The starting design is a helical minibinder of 91 residues, set against a head-tail adaptor protein from Pseudomonadota. All structures and outcomes here are computed, and none has been tested at the bench.

Target sequence: MSLFDGMAGVLTGVFGAPTIYQPKGDVSRTVDAVCRNGPIEVTDAEGHTVMILSPTLRVRRDLAPELARGDIILPSAPVTMAGRTFEVINMLPSGSPAQDSFLIAELEEVDP

Starting design: SLQFAKELMAIVDRAKKLKEAFFTSNPDLKTLREFIRQAEAILYDLDRLRKANPNESAEGLGSLTFLQWAVENLLDDIKVKEAKLIAELNN

Predicted starting complex, target first:
């Protein structure tokens, strides 16, 4: 139990938006998460900043531990992504050698 | 650290209040521009907090990044509403 475990819950509860998550080959469920319709910065293993222009998802690990390439995401926010269907195409590094409470996924819009 | 967590929670509280204000009022253009300034100040303060704490835990920095993404989305939403209101006023 870290100092930040409760904080991740508060952040997700206050700022997360309902997001339909469909693991490949499984039933959908709603998770609170944050999506960005680019750009974001991530830090690679060598410490260099890399800009990701694709849509992305950030979600608590506990809510979607099985998140992987091929999964389907239907965000409710932001307005530029709401009501559109996305597929996970890549799992992004956290930018830290230690595990944090969140997973980051790169998304690509697909037709339902 | 405890100090980082306290500073981050203070920024969380500011961001929560901004979100509540934006979604529970019918802001005019002047108010929307004030909300934009507040969102930008929050993002500036988050950047400053990150840079002042390069050795903070992955959990702490991950939480900061989550808030950063949420506030960036809020700022985008505010700017969309600002643009819509400007278009309405020009008609």
């Amino acid at each position: 139990m870290s100092l930040f475990d409760g904080m991740a819950g508060v952040l997700t509860g206050v700022f997360g938006a309902p997001t339909i998550y469909q693991p490949k080959g499984d039933v959908s469920r709603t998770v609170d998460a944050v999506c960005r319709n680019g750009p974001i910065e991530v830090t690679d293993a060598e410490g260099h900043t890399v800009m990701i222009l694709s849509p992305t998802l950030r979600v608590r690990r506990d809510l979607a531990p099985e998140l992987a390439r091929g999964d389907i995401i239907l965000p409710s926010a932001p307005v530029t992504m709401a009501g559109r269907t996305f597929e996970v195409i890549n799992m992004l590094p956290s930018g830290s050698p230690a595990q944090d409470s969140f997973l980051i996924a790169e998304l690509e819009e697909v037709d339902p | 650290s405890l100090q980082f967590a306290k500073e981050l929670m203070a920024i969380v509280d500011r961001a929560k209040k901004l979100k509540e204000a934006f979604f529970t009022s019918n802001p005019d253009l002047k108010t929307l521009r004030e909300f934009i300034r507040q969102a930008e100040a929050i993002l500036y303060d988050l950047d400053r907090l990150r840079k002042a704490n390069p050795n903070e835990s992955a959990e702490g920095l991950g939480s900061l990044t989550f808030l950063q993404w949420a506030v960036e989305n809020l700022l985008d939403d505010i700017k969309v509403k600002e643009a819509k209101l400007i278009a309405e006023l020009n008609n």

The binder meets the target mainly through its first and third helices. On helix 1, Leu8, Met9, Val12 and Ala15 lie along a nonpolar helical face formed by target Met7, Leu11 and Phe15, while binder Lys19 hydrogen bonds to the backbone of target Val14. On helix 3, Phe66 sits between that face and the target's strands, and Trp69 lies across the strands. Binder Glu72, Asn73 and Asp76 gather around target Arg36.

The first variant puts histidine in place of Phe66 and underperforms the starting design in silico. The phenylalanine touches target Leu11, Thr12, Val34, Arg58 and Phe102, and histidine keeps all but Thr12. Binder Val12 also shifts from target Leu11 to Met7. A smaller, more polar ring probably fills this largely nonpolar pocket less well.

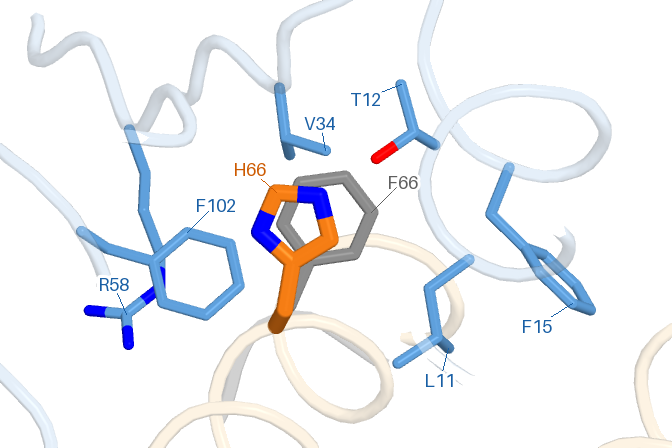
Histidine (orange) in place of Phe66 (gray), with target Leu11, Thr12, Phe15, Val34, Arg58 and Phe102 in blue. Each close-up shows one of several predicted models, with close polar atoms joined by dashes; the text counts only contacts that most of the models share.

Leucine in place of Ser63, together with methionine in place of Ala70, is predicted to diminish binding. Leu63 adds target Phe4 and Ala8 to the serine's contact with Met7, and Met70 reaches beyond target Phe15 to Leu11 and Val34. However, binder Gly62 and Thr65 lose their contacts with target Arg58. The added bulk may nudge helix 3 out of position, though neither change is tested alone.

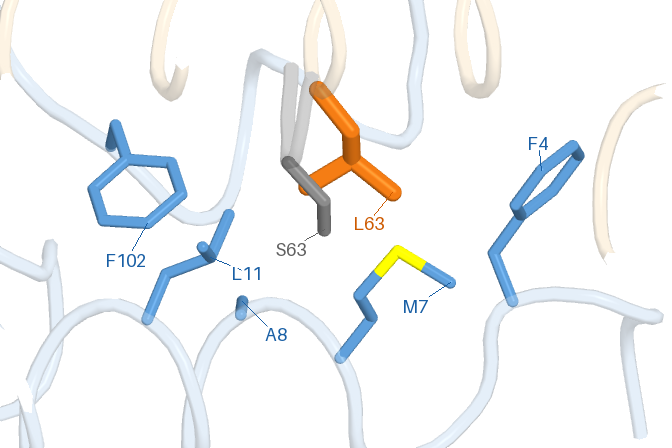
Leucine in place of Ser63, with target Phe4, Met7, Ala8, Leu11 and Phe102.

Lysine in place of Leu61 is predicted to boost binding, and this variant becomes the running best. Neither side chain at this helix 3 position makes lasting contact with the target, and the backbone hydrogen bond from binder Gly62 to target Arg58 disappears. Lysine may suit a solvent-facing site better than leucine does, but the contacts do not explain the gain.

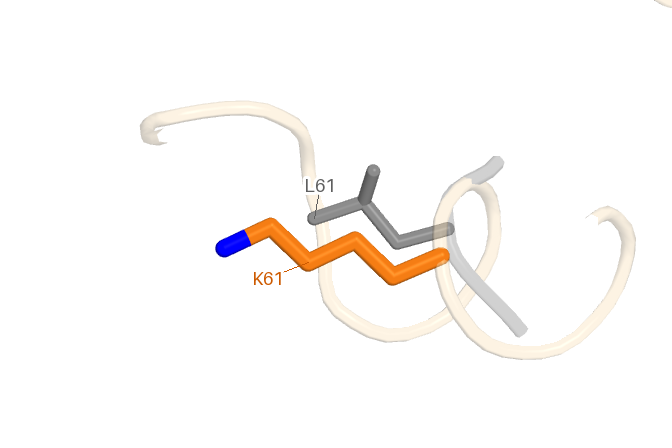
Lysine in place of Leu61, with no target residue near enough to be drawn.

With Lys61 carried forward, tyrosine in place of Phe66 is expected to reduce affinity. The new ring has the same neighbours as the old: target Leu11, Thr12, Val34, Arg58 and Phe102. The contacts therefore offer no explanation, although partly burying a hydroxyl group could carry a cost in this setting.

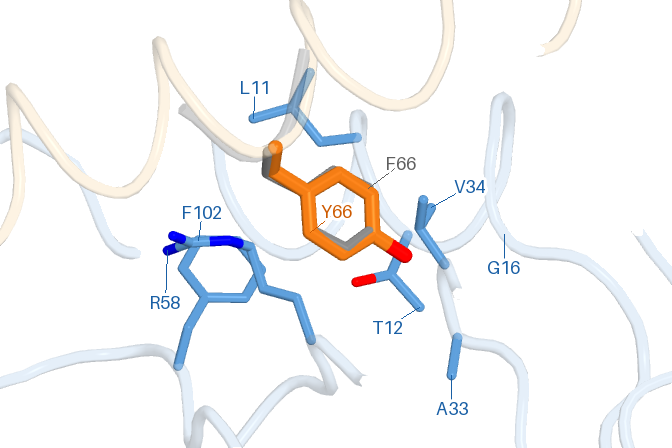
Tyrosine in place of Phe66, among target residues including Leu11, Thr12, Val34, Arg58 and Phe102.

Leucine in place of Gly60 leaves predicted binding about the same, so it is not kept. The glycine, on helix 3, only grazes target Phe4, whereas leucine rests against both Phe4 and Met7. Meanwhile the binder's own Phe4 loses target Phe4, and binder Glu59 switches its hydrogen bonding from target Ser2 to Ser101. Gains and losses may simply cancel.

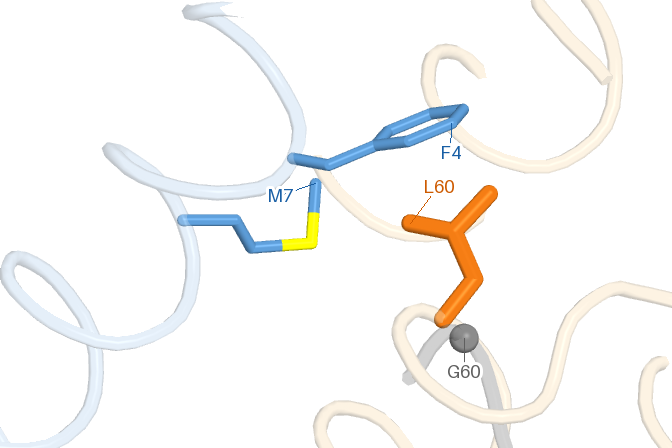
Leucine in place of Gly60, beside target Phe4 and Met7.

Valine in place of Ala70 underperforms the running best by a wide margin in silico. Alanine sits against target Phe15, and valine keeps that contact while adding target Val34. The extra contact does not bring a better prediction. Plausibly, the branched side chain crowds a spot where the chains approach closely, and valine is also less suited to a helix than alanine.

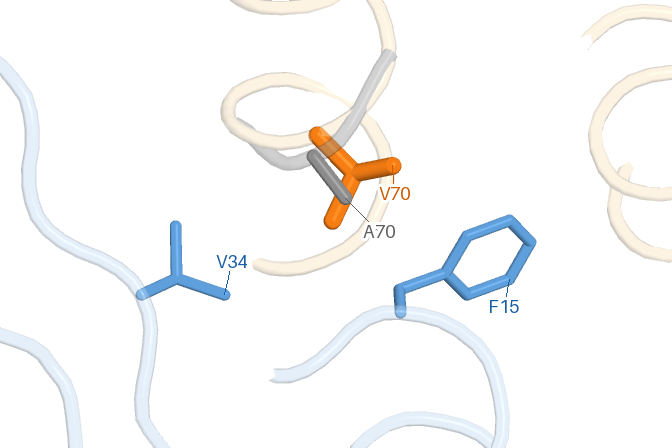
Valine in place of Ala70, beside target Phe15 and Val34.

Glutamate in place of Ala15, combined with arginine in place of Lys19, is predicted to diminish binding sharply. In the running best, Ala15 touches target Phe15 and Lys19 bonds to the backbone of target Val14. The variant cannot be placed reliably on the target, so its contacts are unknown. Pressing a charge against target Phe15 is a possible cause, but the two changes cannot be separated.

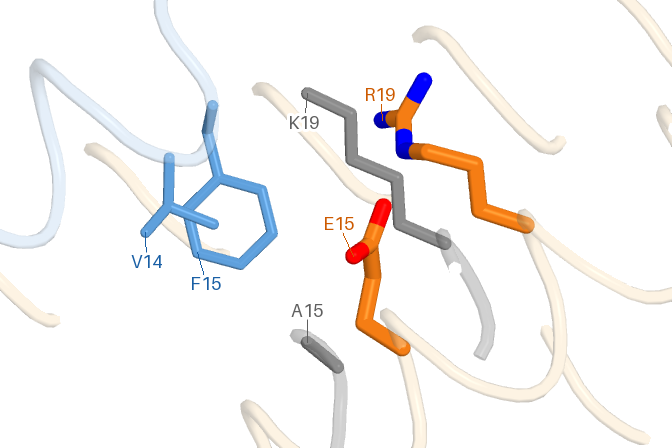
Glutamate in place of Ala15 and arginine in place of Lys19, with target Val14 and Phe15.

Phenylalanine in place of Ser1 is expected to reduce affinity. The serine, at the binder's N-terminal tip, brushes target Leu3 and Phe4, while the aromatic ring finds no stable partner. A chain end may be too mobile to hold a large nonpolar group against that patch.

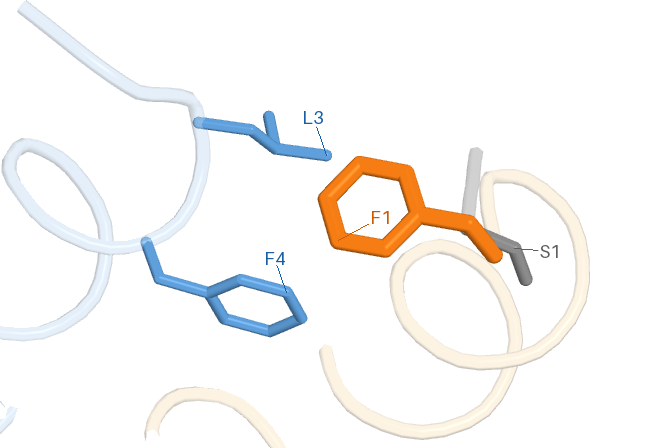
Phenylalanine in place of Ser1, with target Leu3 and Phe4.

A variant with tyrosine in place of Leu2 and aspartate in place of Asn73 underperforms in silico. Position 2 only skims target Leu3 in either form. Asn73 hydrogen bonds to target Arg36 and the backbone of Cys35, and leans on target Pro78. Aspartate trades these for a salt bridge to Arg36. Unlike an amide, a carboxylate cannot donate a hydrogen bond, which may matter here, though the change at position 2 could contribute.

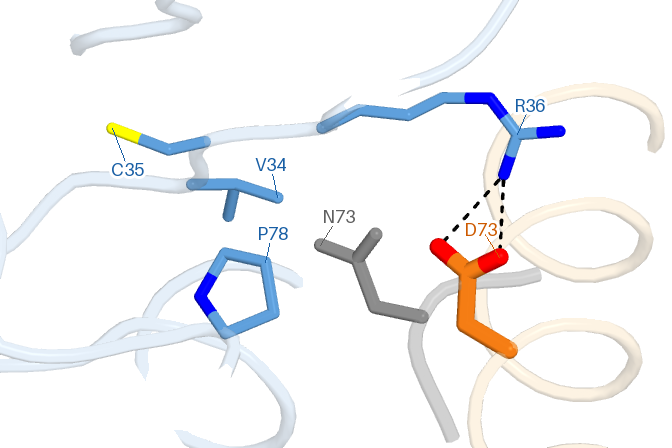
Aspartate in place of Asn73, with target Val34, Cys35, Arg36 and Pro78.

Tyrosine in place of Phe66, now paired with aspartate in place of Trp69, is expected to enhance affinity, and both changes enter the running best. Tyr66 keeps the phenylalanine's contacts. Trp69 spreads over target Val34, Arg36, Ile40, Thr56 and Arg58, whereas the much smaller Asp69 touches Arg36 and forms a salt bridge with Arg58. Since tyrosine alone underperforms on the same background, the gain points to Asp69. A site flanked by arginines seems to favor a negative charge over broad aromatic cover. Whether tyrosine helps once the aspartate is present remains untested.

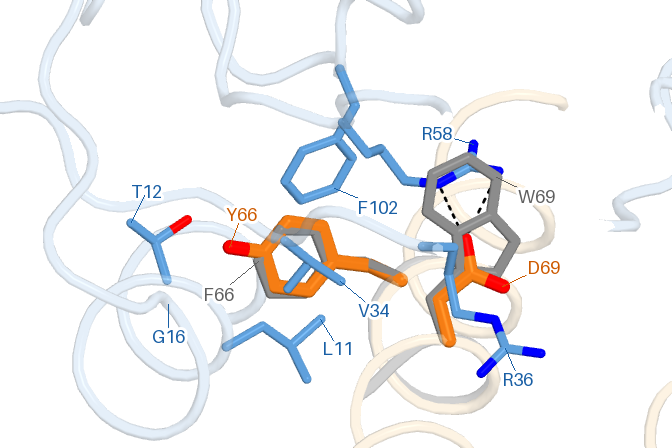
Tyrosine in place of Phe66 and aspartate in place of Trp69, with target residues including Leu11, Val34, Arg36, Arg58 and Phe102.

Lysine in place of Phe23, along with aspartate in place of Thr65, outperforms the running best in silico, and both are carried forward. Position 23, on helix 1, has no persistent target contact before or after. Thr65 rests against target Arg58, which Asp65 only grazes. Extra negative charge near that arginine could help, as could removing a nonpolar ring away from the interface, but the contacts establish neither explanation.

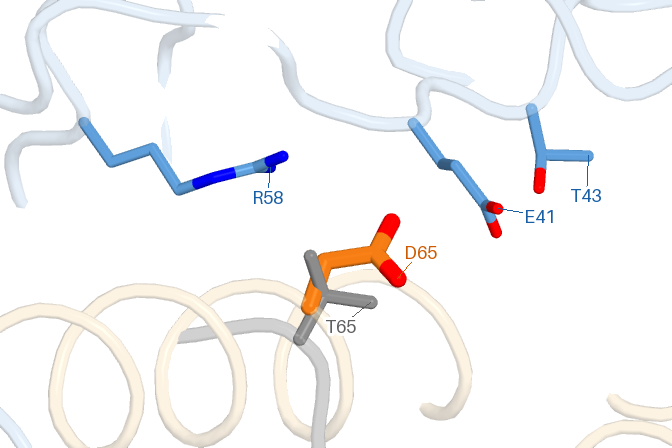
Aspartate in place of Thr65, with target Glu41, Thr43 and Arg58.

Proline in place of Leu2 with leucine in place of Gly60 performs on a par with the running best in silico and is not adopted. Proline gives up a faint contact with target Leu3. Leu60 reaches target Met7, but binder Phe4 again loses target Phe4. As before, leucine here appears to rearrange the local packing without improving it.

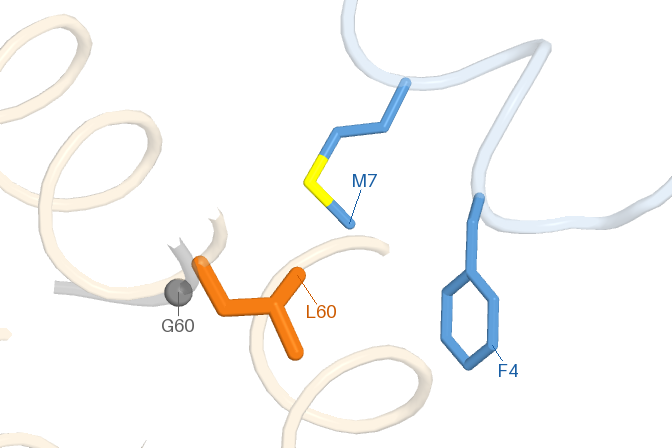
Leucine in place of Gly60, shown with target Phe4 and Met7.

Lysine in place of Leu2 and asparagine in place of binder Phe4 leave expected affinity essentially unchanged, and the running best stands. Lys2 has no regular partner, and Asn4 merely brushes target Leu3 where the old ring lay against target Phe4. Among other shifts, binder Leu8 picks up target Phe4 and binder Glu56 hydrogen bonds to target Ser2. This end of the interface seems able to compensate for a lost contact.

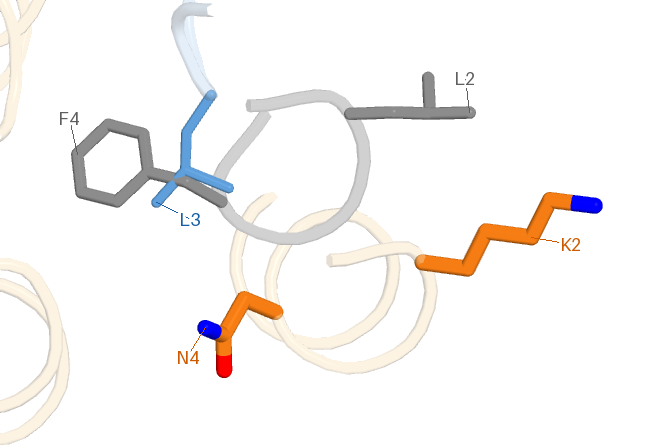
Lysine in place of Leu2 and asparagine in place of binder Phe4, near target Leu3, with the old binder overlaid on the new pose.

Valine in place of Ser63 plus lysine in place of Tyr66 is predicted to diminish binding greatly. Val63 settles against target Met7, which serine only skims. Lys66 still reaches target Leu11, Val34, Arg58 and Phe102 and hydrogen bonds to Thr12, while binder Leu67 loses target Phe15. A positive charge in a nonpolar pocket beside an arginine is probably costly, although the valine may share responsibility.

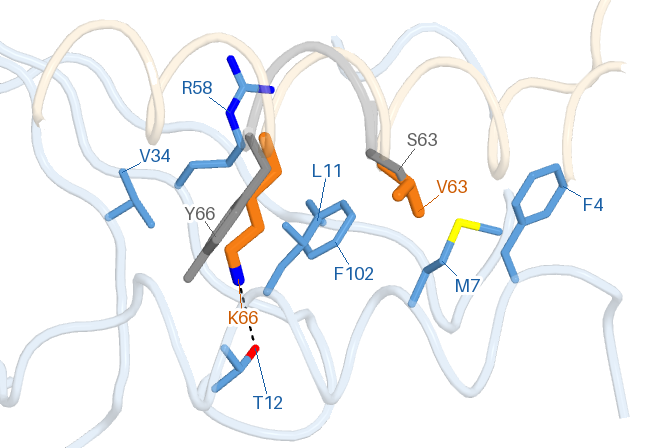
Valine in place of Ser63 and lysine in place of Tyr66, with target residues including Met7, Leu11, Thr12, Val34, Arg58 and Phe102.

With valine in place of Ala15 and tyrosine in place of Lys19, the design underperforms markedly in silico. Val15 still touches target Phe15, but Tyr19 keeps neither the lysine's hydrogen bond to the backbone of target Val14 nor its contact with Phe15. Lysine suits the end of a target helix, where backbone carbonyls are exposed. Losing that interaction, crowding at position 15, or both could account for the drop.

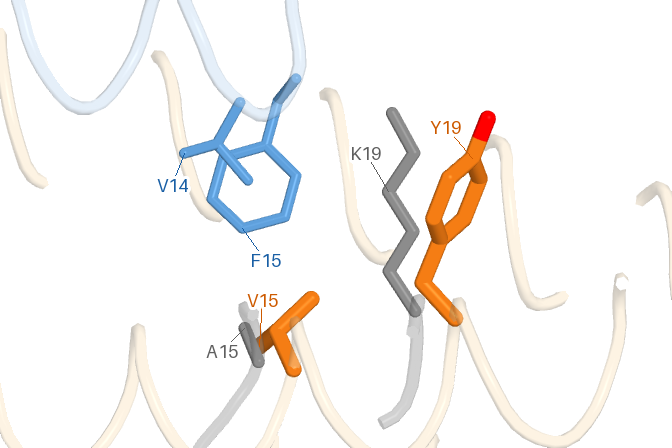
Valine in place of Ala15 and tyrosine in place of Lys19, with target Val14 and Phe15.

Lysine in place of Leu67 is expected to reduce affinity substantially. The leucine, on helix 3, covers target Leu11 and Phe15, and lysine retains only Phe15. Binder Tyr66 also loses target Leu11, and binder Leu8 loses target Met7. A charge at this position appears to loosen the nonpolar centre of the interface across both binding helices.

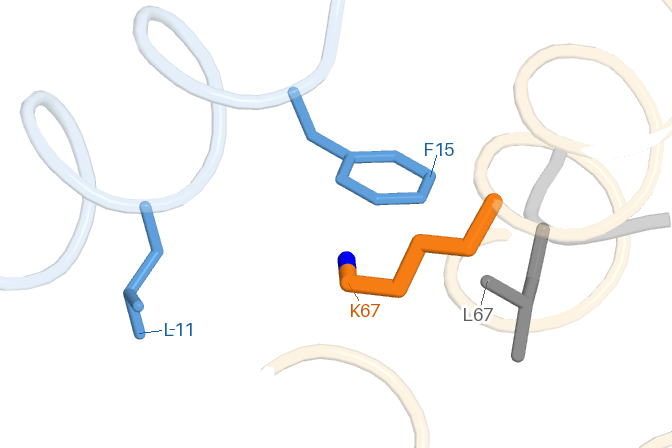
Lysine in place of Leu67, with target Leu11 and Phe15.

Glutamate in place of Lys19 is predicted to diminish binding. The hydrogen bond to the backbone of target Val14 is gone, and the new side chain makes only glancing contact with Val14 and Phe15. A carboxylate cannot donate to a backbone carbonyl, so this single change supports a role for the lysine's amino group.

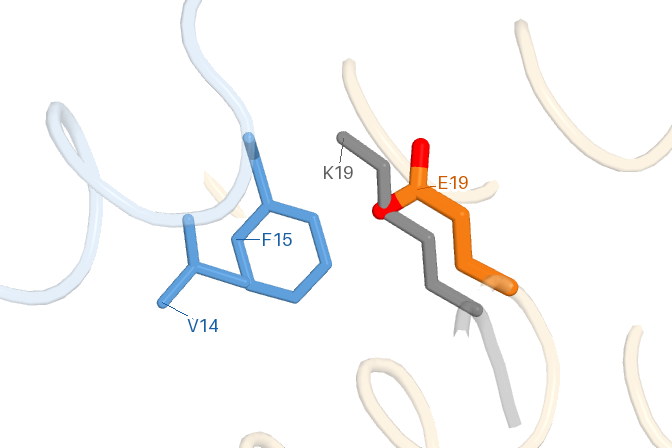
Glutamate in place of Lys19, with target Val14 and Phe15.

The best design overall carries lysine in place of Phe23 and of Leu61, aspartate in place of Thr65 and of Trp69, and tyrosine in place of Phe66. It far outperforms the starting design in silico, and its interface is predicted with confidence.

Final design: SLQFAKELMAIVDRAKKLKEAFKTSNPDLKTLREFIRQAEAILYDLDRLRKANPNESAEGKGSLDYLQDAVENLLDDIKVKEAKLIAELNN

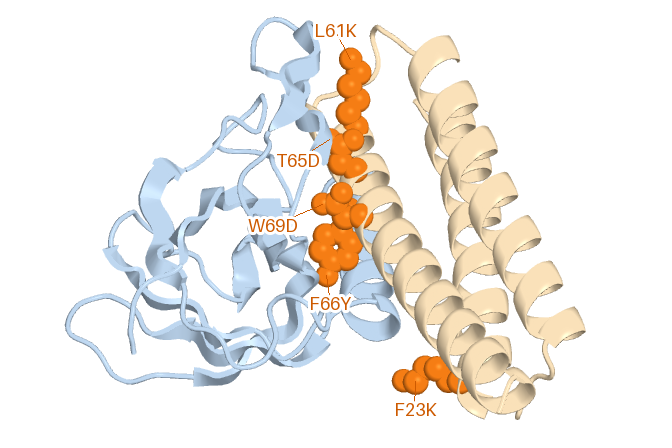
The whole final complex, with the target in pale blue, the binder in pale orange and the side chains that differ from the start as orange spheres.

Against this target, the predictions favor a close-fitting nonpolar centre over target Met7, Leu11 and Phe15. The binder supplies it with Leu8, Met9, Val12 and Leu67, a phenylalanine or tyrosine at 66, and a small alanine at 70 and probably at 15. At the edges they favor hydrogen bond donors that reach the target backbone, namely Lys19 and, less certainly, Asn73. Facing target Arg36 and Arg58 they favor acidic residues, most clearly Asp69, alongside the retained Glu72 and Asp76. Lysine is preferred to leucine off the interface at binder position 61, and perhaps to phenylalanine at 23.

The predictions argue against histidine at binder position 66, lysine at 67 and probably at 66, extra bulk at 70, and replacing Lys19. They show no benefit from the changes tried at the binder's N-terminus or from leucine at 60.